Client: The target is a bacterial UDP-glucuronate decarboxylase: MGFERAVVTGGAGFLGSHVCEALLRRGTRVVCVDDFRTGSVDNLPDDPRLGVVTEDVAKPLDLLGNVDLVMHLACPASPLDYLRTPVDTLKTGGFGTLHALELARRKDARIVIASTSEVYGDPLEHPQRETYWGNVNPIGPRSVYDEAKRFGEALTCAFRREYGTDAGIVRIFNTYGARMRPDDGRMIPTFVRQARAGEPLTVHGDGTQTRSLCHVDDLVRGLLSMADCDHAGPVNLGNPEEVTVLEVARKVVELTGSTSTIEHVDAMTDDPRRRRPDISRARELLGWQPEISLDEGLRRSFDRHLVG

The starting minibinder is: MSEEEIRREVLRELAEIFGLDDTSELERLMEEGLMEIDIVVNSEGILFITAILKTEDGKWERVQEMERPR

Backbone model:
């Protein structure tokens, strides 16, 4: 029923560190593979059954002995990262996925490939079902991240078809929780920092725009459910509940006990594309849905302190 | 070098570190599921070696951690 030994690429990052912890709690030996460009040893538990290997996933990796699970999470995820180092982003996303698939093939392991809601691009339908092909600019500013992930999905499907590799694809939507980097740039870490500093929470426009936000504890449960089955996916993992930016700001002020005010600033000229998952496939194939409300998710993040 | 040859060399080094005359006690512990050794080889040929031992209370303890070039 469970896994004896897993490899987690990107295991020292935001999502990866939570996956490592969850696997360790299940009694799985874990090898964390990370180049520590964005990952941190501070994210990792001091557990004897956790091995830590500093390595660039764009390069081959070999492990002696049995491996029955590969969780391939390594990828530059922040716009700051892929805009600053675009060639490295493509190498990590492309070669990293190839090497993870080759490892899973050599070891006859189950592999879960972390894809992204960004494969949907600027979608022409709402919510997004896994059957939607996406509306993506292949040479735009975000193309290196988007195309690395789209290539990874294609490569995964090719490994399944040609070699019978036991691979599953998940498309991860916006996720929040402890261990997000201080320079992440996303809304919740920004609001928490502002509230704790007593600064106004800056809300663009009237704040009626919405976001679909999944707490990391729900996401990890979904990732492990995908590991525990033999489905190919792709499967959307995210929270279909939409919340307004203003609602999030108010909750952060309330939960921090801050005296901060909410300040409305000019609307963003480049309105971020909304992405809301249709999670019917996750419910049907995995028995999965998010269970953590915004209130509870924010409380968990405050009790553990967002890594700032 | 084969995986088995690497494993044997690592066991020999661990026996020396632990002050054992040969590898037989380590081999027994691994056969009984009381000891596990992880060996990872990176792209530069560097070996990352971790040995863990199951204590009497059933918990695992890291008893050796080392890196070495080939």
């Amino acid at each position: 029923m469970g896994f004896e030994r897993a490899v987690v690429t990107g295991g020292a990052g935001f999502l990866g560190s939570h996956v490592c912890e969850a696997l360790l709690r299940r009694g799985t030996r874990v090898v964390c593979v990370d180049d520590f460009r964005t990952g941190s040893v501070d994210n990792l538990p001091d557990d004897p059954r956790l091995g830590v290997v500093t390595e660039d996933v764009a390069k081959p990796l070999d492990l002696l002995g049995n491996v029955d699970l590969v969780m391939h999470l390594a990828c530059p995820a922040s716009p700051l990262d892929y805009l600053r180092t675009p060639v490295d982003t493509l190498k990590t996303g492309g070669f990293g996925t190839l090497h993870a698939l080759e490892l899973a093939r050599r070891k006859d392991a189950r592999i879960v490939i972390a894809s992204t809601s960004e494969v949907y691009g600027d979608p022409l339908e709402h919510p997004q079902r896994e059957t939607y092909w996406g509306n993506v600019n292949p040479i735009g500013p975000r193309s290196v991240y988007d195309e690395a992930k789209r290539f990874g999905e294609a490569l995964t499907c090719a490994f399944r078809r040609e070699y019978g590799t036991d691979a599953g694809i998940v498309r991860i939507f916006n996720t929040y929780g402890a261990r997000m980097r201080p320079d992440d740039g996303r809304m919740i870490p920004t609001f928490v920092r502002q509230a704790r500093a007593g600064e106004p929470l800056t809300v663009h426009g009237d704040g009626t725009q919405t976001r679909s936000l999944c707490h990391v504890d729900d996401l990890v449960r979904g990732l492990l459910s995908m590991a525990d089955c033999d489905h190919a996916g792709p499967v959307n993992l995210g929270n279909p509940e939409e919340v307004t930016v203003l609602e999030v700001a108010r909750k952060v002020v309330e939960l921090t006990g801050s005296t901060s005010t909410i300040e409305h600033v000019d609307a963003m000229t480049d309105d971020p594309r909304r992405r809301r998952p249709d999670i019917s496939r996750a419910r049907e194939l995995l028995g999965w849905q998010p269970e953590i409300s915004l209130d509870e998710g924010l409380r968990r993040s405050f009790d553990r302190h967002l890594v700032g | 070098m084969s995986e088995e040859e690497i494993r044997r060399e690592v066991l020999r080094e661990l026996a020396e570190i632990f002050g054992l005359d040969d590898t037989s006690e380590l081999e027994r512990l691994m056969e009984e599921g009381l000891m596990e050794i992880d060996i990872v080889v990176n792209s530069e040929g560097i070996l990352f070696i971790t040995a863990i031992l199951k204590t009497e209370d059933g918990k695992w303890e890291r008893v050796q951690e080392m890196e070495r070039p080939r």

Consultant: All structures and binding outcomes discussed here are model predictions, not measurements.

Client: The first round changes the binder's aspartate 38 to glutamate and arginine 62 to phenylalanine. What happens?

Consultant: Asp38 forms salt bridges with target Arg5 and Arg29. Arg62 pairs with target Asp46, rests on Pro48 and hydrogen-bonds to the backbone of Asp47 and Leu50. The variant is predicted to bind far worse, with no reliable placement. A longer acid may fit poorly, and phenylalanine cannot supply arginine's polar bonds, so either replacement could be responsible.

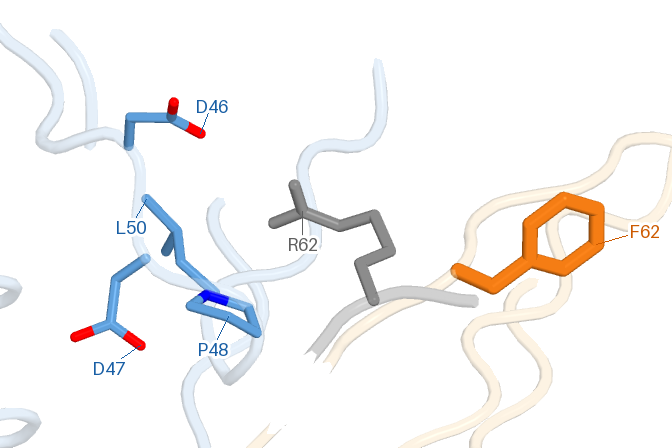
Arginine 62 to phenylalanine, overlaid on the earlier pose, with the old side chain gray, the new one orange and target Asp46, Asp47, Pro48 and Leu50 blue. Here and below, any dashes link polar atoms that lie close in one sampled model; a bond that most other predictions lack is treated as absent in the text.

Client: What about phenylalanine 48 to serine with arginine 62 to proline?

Consultant: Phe48 lies against target Val53, while Arg62 holds the target's 46–50 stretch. Predicted binding is about the same, so the start remains the working design. Both new residues only graze the target. Binder Ser43 loses its contacts, but Val41 gains packing and Asn42 hydrogen-bonds to target Glu55, which may compensate.

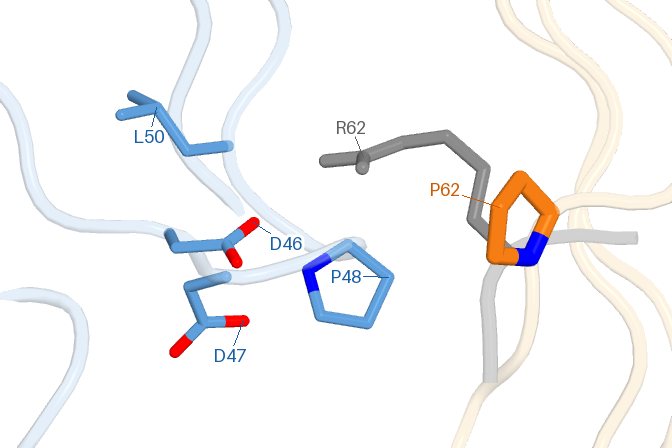
Arginine 62 to proline, with target Asp46, Asp47, Pro48 and Leu50.

Client: And glutamate 36 to phenylalanine with asparagine 42 to threonine?

Consultant: Both sit in the binder's first strand, where Glu36 pairs with target Arg29 and Arg49, and Asn42 brushes target Glu55, Pro60 and Leu61. The pair is predicted to improve binding and is carried forward. Phe36 rests on target Arg29, Thr42 meets target Glu55, and binder Glu44 gains a salt bridge to target Lys59. Aromatic rings can stack favorably against arginine, though neither replacement can be credited alone.

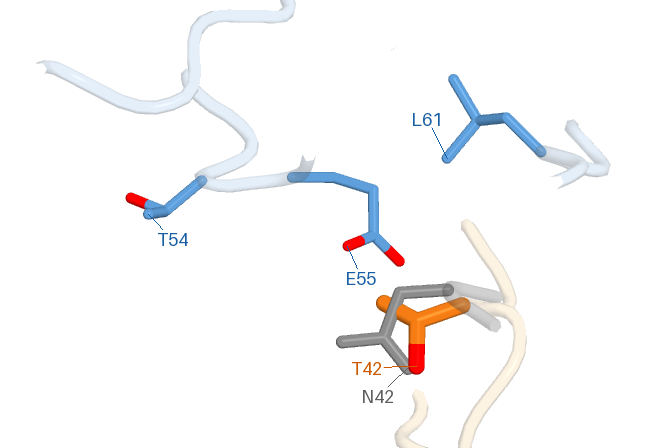
Asparagine 42 to threonine, with target Thr54, Glu55 and Leu61.

Client: How do phenylalanine 36 to glutamine and serine 43 to isoleucine fare?

Consultant: Phe36 covers target Arg29, and Ser43, in a loop, skims target Glu55, Lys59 and Pro60. This variant is far less likely to bind, by the model, and has no dependable pose. Losing the ring or crowding the loop might explain it.

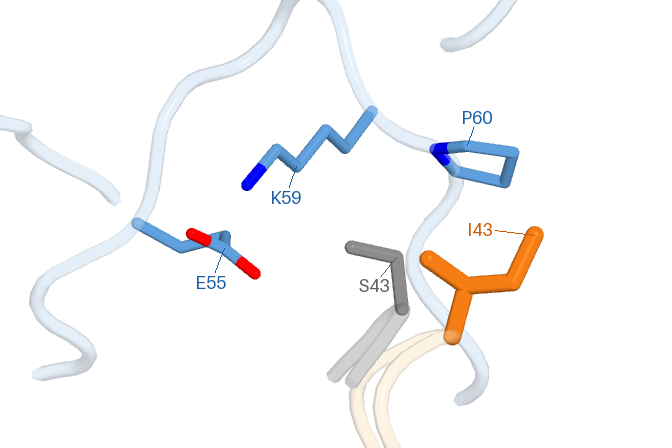
Serine 43 to isoleucine, with target Glu55, Lys59 and Pro60.

Client: Next come methionine 35 to leucine, serine 43 to alanine and threonine 50 to asparagine.

Consultant: The strand residues Met35 and Thr50 make no lasting target contact, and Ser43 only light ones. The trio is predicted to bind far better and becomes the working design. Asn50 grazes target Pro48, Leu50 and Gly51, while Leu35 and Ala43 hold nothing steadily. Some contacts even disappear, including Asp38's bridge to target Arg29, so the contacts don't explain the gain.

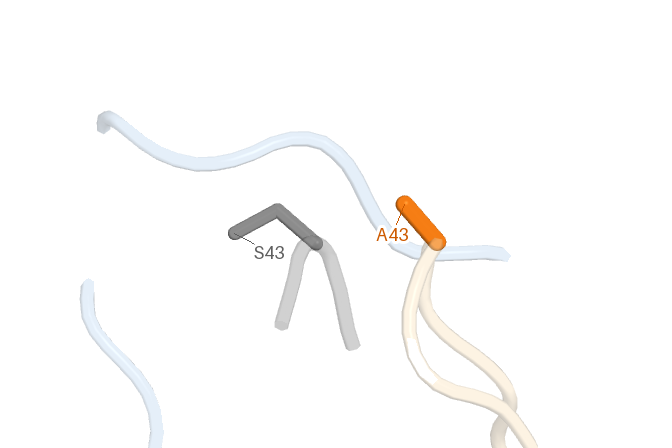
Serine 43 to alanine, with the old binder overlaid on the new pose and no target residue near enough to draw.

Client: What of isoleucine 6 to leucine, aspartate 38 to tyrosine and phenylalanine 48 to tyrosine?

Consultant: Ile6, in the binder's helix, touches target Leu64. Asp38 meets target Arg5 and Val31, and Phe48 lies across target Gly51, Val52 and Val53. This round greatly underperforms the working design in silico, yielding no trustworthy complex. Losing the salt bridge to Arg5 is one plausible cause.

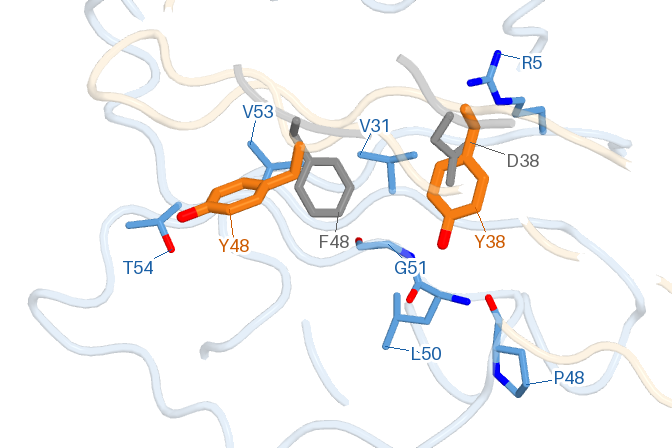
Aspartate 38 and phenylalanine 48 to tyrosine, overlaid on the earlier pose, with target residues including Arg5, Val31 and Val53.

Client: And glutamate 3 to aspartate with glutamine 64 to alanine?

Consultant: The helix residue Glu3 touches target Leu64 and hydrogen-bonds to the backbone of Gly65; the binder's own Gln64 has no stable target partner. The variant is more likely to bind, by the model, and both replacements are kept. Asp3 still touches Leu64 but sits near the like-charged target Asp62. The benefit may arise elsewhere: Asp38 packs against target Arg5 and regains Arg29, and Thr42 returns to target Glu55.

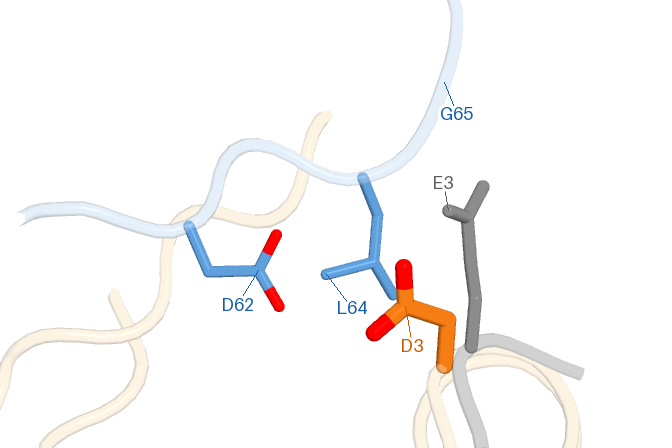
Glutamate 3 to aspartate, with target Asp62, Leu64 and Gly65.

Client: What follows from aspartate 3 to asparagine and aspartate 38 to tyrosine?

Consultant: Asp3 lies by target Asp62 and Leu64, and Asp38 bridges target Arg5 and Arg29. These replacements are predicted to impair binding severely, and no credible arrangement emerges. Any repulsion relieved at position 3 is probably outweighed by removing the acid that serves both arginines.

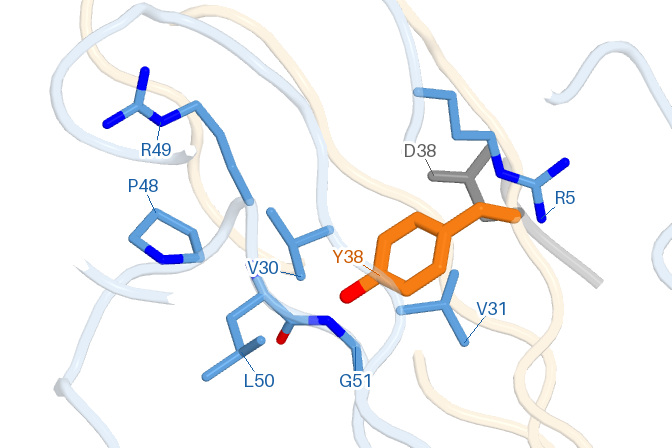
Aspartate 38 to tyrosine, overlaid on the earlier pose, with target residues including Arg5, Arg29 and Val31.

Client: How about isoleucine 6 to tyrosine, valine 41 to histidine and glutamate 61 to tyrosine?

Consultant: Ile6 rests on target Leu64, Val41 shares a backbone hydrogen bond with target Asp62, and Glu61 skims target Pro48. The variant is predicted to bind much worse. His41 keeps the backbone bond and Tyr61 stays peripheral, but Tyr6 hardly reaches Leu64. Binder Val40 also loses target Leu61, and Asn50 loses target Gly51, suggesting that the larger side chains disturb the fit.

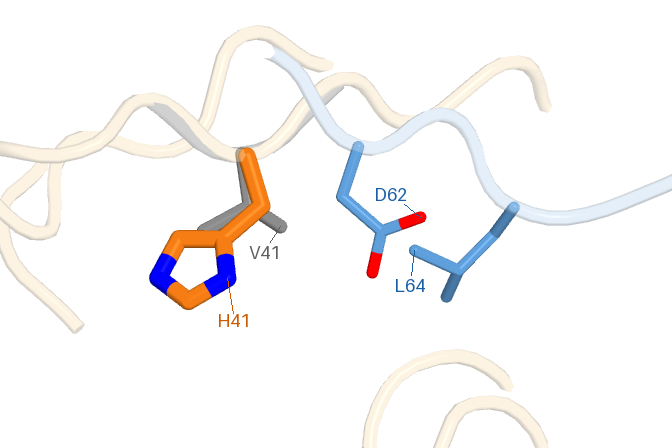
Valine 41 to histidine, with target Asp62 and Leu64.

Client: And phenylalanine 36 to glutamate with valine 41 to isoleucine?

Consultant: Phe36 leans on target Arg29, and Val41 pairs with the backbone of target Asp62. In silico, this round underperforms by a wide margin. Glu36 nonetheless forms a salt bridge with Arg29, and Ile41 keeps the backbone bond and reaches target Leu64, although binder Asn50 loses target Gly51. As in the third round, a ring may suit position 36 better than an acid, but neither round isolates it.

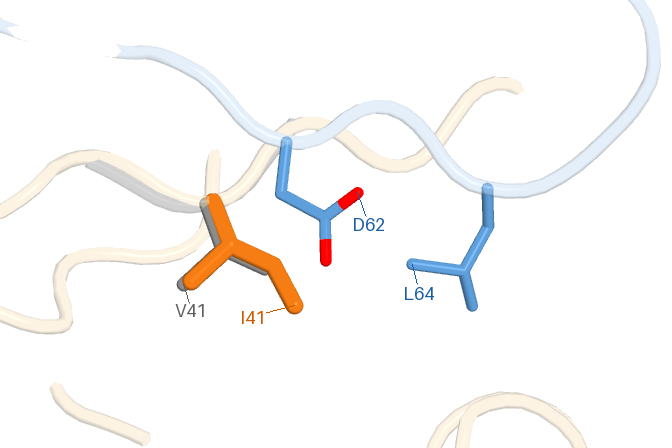
Valine 41 to isoleucine, with target Asp62 and Leu64.

Client: What about phenylalanine 36 to histidine, phenylalanine 48 to tyrosine and isoleucine 52 to lysine?

Consultant: Phe36 contacts target Arg29, Phe48 target Val53 and Thr54, and Ile52 target Pro48 and Arg49. By the model, the variant is far less likely to bind, and its position is uncertain. Lysine near Arg49 could be repelled, though the more polar rings may also contribute.

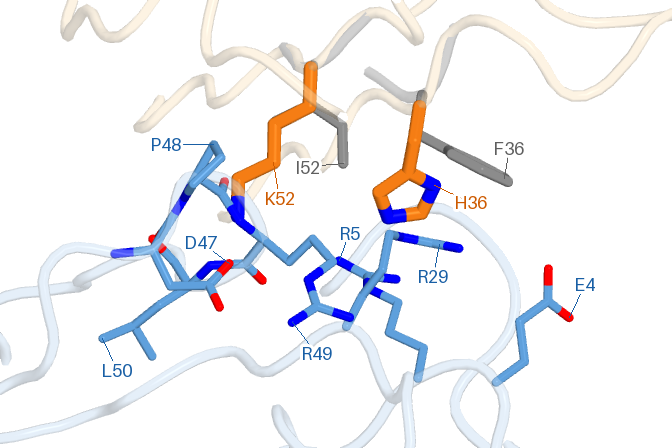
Isoleucine 52 to lysine and phenylalanine 36 to histidine, overlaid on the earlier pose, with target residues including Arg29, Pro48 and Arg49.

Client: Then phenylalanine 48 to valine, glutamate 61 to methionine and arginine 62 to leucine?

Consultant: Phe48 covers target Val53 and Thr54, Glu61 brushes target Pro48, and Arg62 bonds to the backbone of target Asp47 and Leu50. The set is predicted to impair binding greatly, leaving no settled pose. Lost contacts are an incomplete explanation, since the starting design tolerates serine and proline at binder positions 48 and 62.

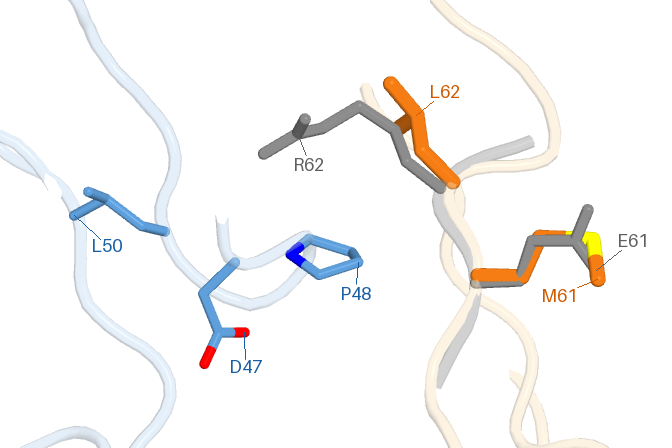
Arginine 62 to leucine and glutamate 61 to methionine, with target Asp47, Pro48 and Leu50.

Client: What do leucine 14 to valine, glutamate 44 to aspartate and glutamate 61 to isoleucine do?

Consultant: Leu14 has no persistent target contact, Glu44 pairs with target Lys59 near Glu55, and Glu61 grazes target Pro48. Predicted binding is essentially unchanged, and the working design stays. Asp44 keeps both the attraction and the nearby like charge, and the other two remain peripheral, which may explain the tie despite a new backbone bond from binder Ala43 to target Pro60.

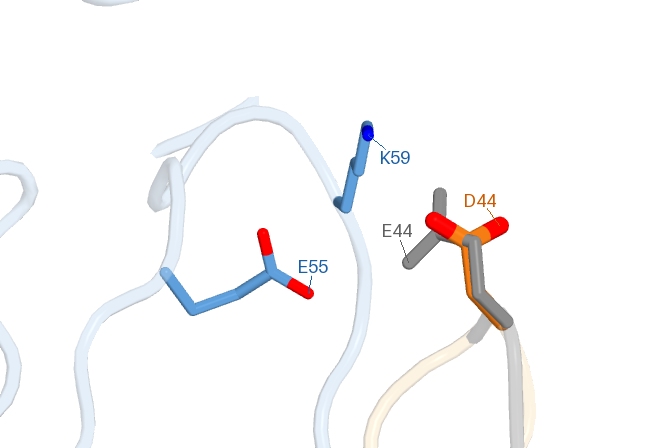
Glutamate 44 to aspartate, with target Glu55 and Lys59.

Client: And aspartate 38 to methionine with isoleucine 39 to valine?

Consultant: Asp38 engages target Arg5 and Arg29, while Ile39 holds target Leu64 through packing and a backbone hydrogen bond. The pair is predicted to bind far worse and cannot be placed reliably. Losing the charge seems the likelier cause, although valine also offers less packing surface.

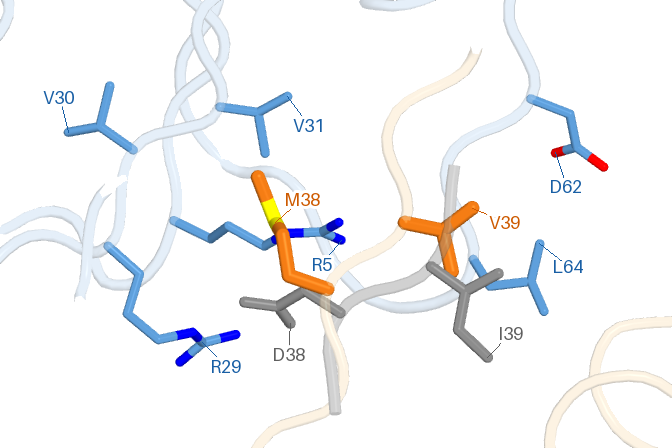
Aspartate 38 to methionine and isoleucine 39 to valine, overlaid on the earlier pose, with target residues including Arg5, Arg29 and Leu64.

Client: What about isoleucine 37 to valine and lysine 59 to arginine?

Consultant: Neither binder residue contacts the target consistently. The variant performs about the same in silico and is not kept. Val37 and Arg59 make no regular contact either, probably why these conservative replacements matter little.

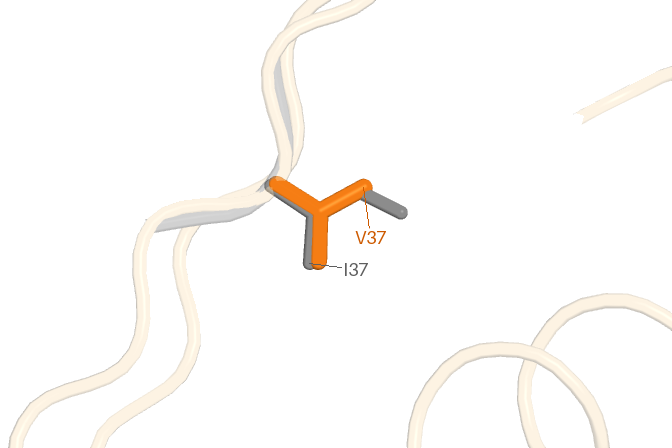
Isoleucine 37 to valine, with no target residue near enough to draw.

Client: Which design comes out best?

Consultant: The working design from the seventh round, predicted to bind far better than the start, with a confidently modelled interface. It carries Asp3, Leu35, Phe36, Thr42, Ala43, Asn50 and Ala64: MSDEEIRREVLRELAEIFGLDDTSELERLMEEGLLFIDIVVTAEGILFINAILKTEDGKWERVAEMERPR

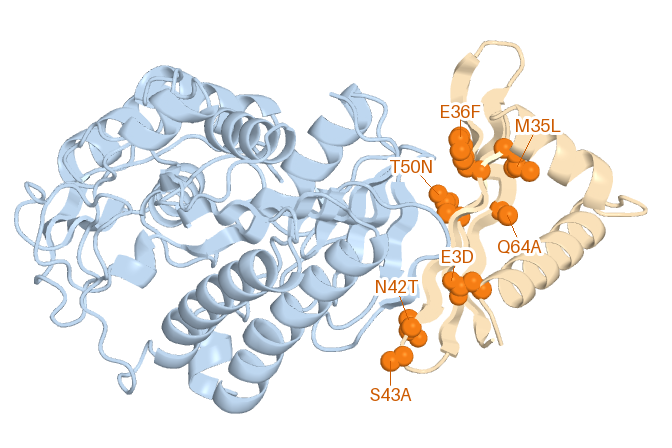
The final complex, with the target pale blue, the binder pale orange and side chains that differ from the start as orange spheres.

Client: So what does this target want from a binder?

Consultant: The predictions favor a strand whose Ile39 and Val41 pair with the backbone of target Leu64 and Asp62. Hydrophobic side chains support it: Ile6 against target Leu64, Val40 against target Val53, Leu61 and Leu63, and Ile52 against target Pro48 and Arg49. They also favor a short acid at binder position 38 for target Arg5 and Arg29, and phenylalanine at 36. Binder Asn50 and Arg62 offer hydrogen bonds to the target's backbone and Phe48 covers target Val53, though Phe48 and Arg62 are replaceable in the starting design.

The predictions argue most consistently against replacing Asp38, and also disfavor polar residues at binder position 36, larger ones at 6 or 41, and positive charge at 52. Every round combines replacements, so these preferences remain inferences.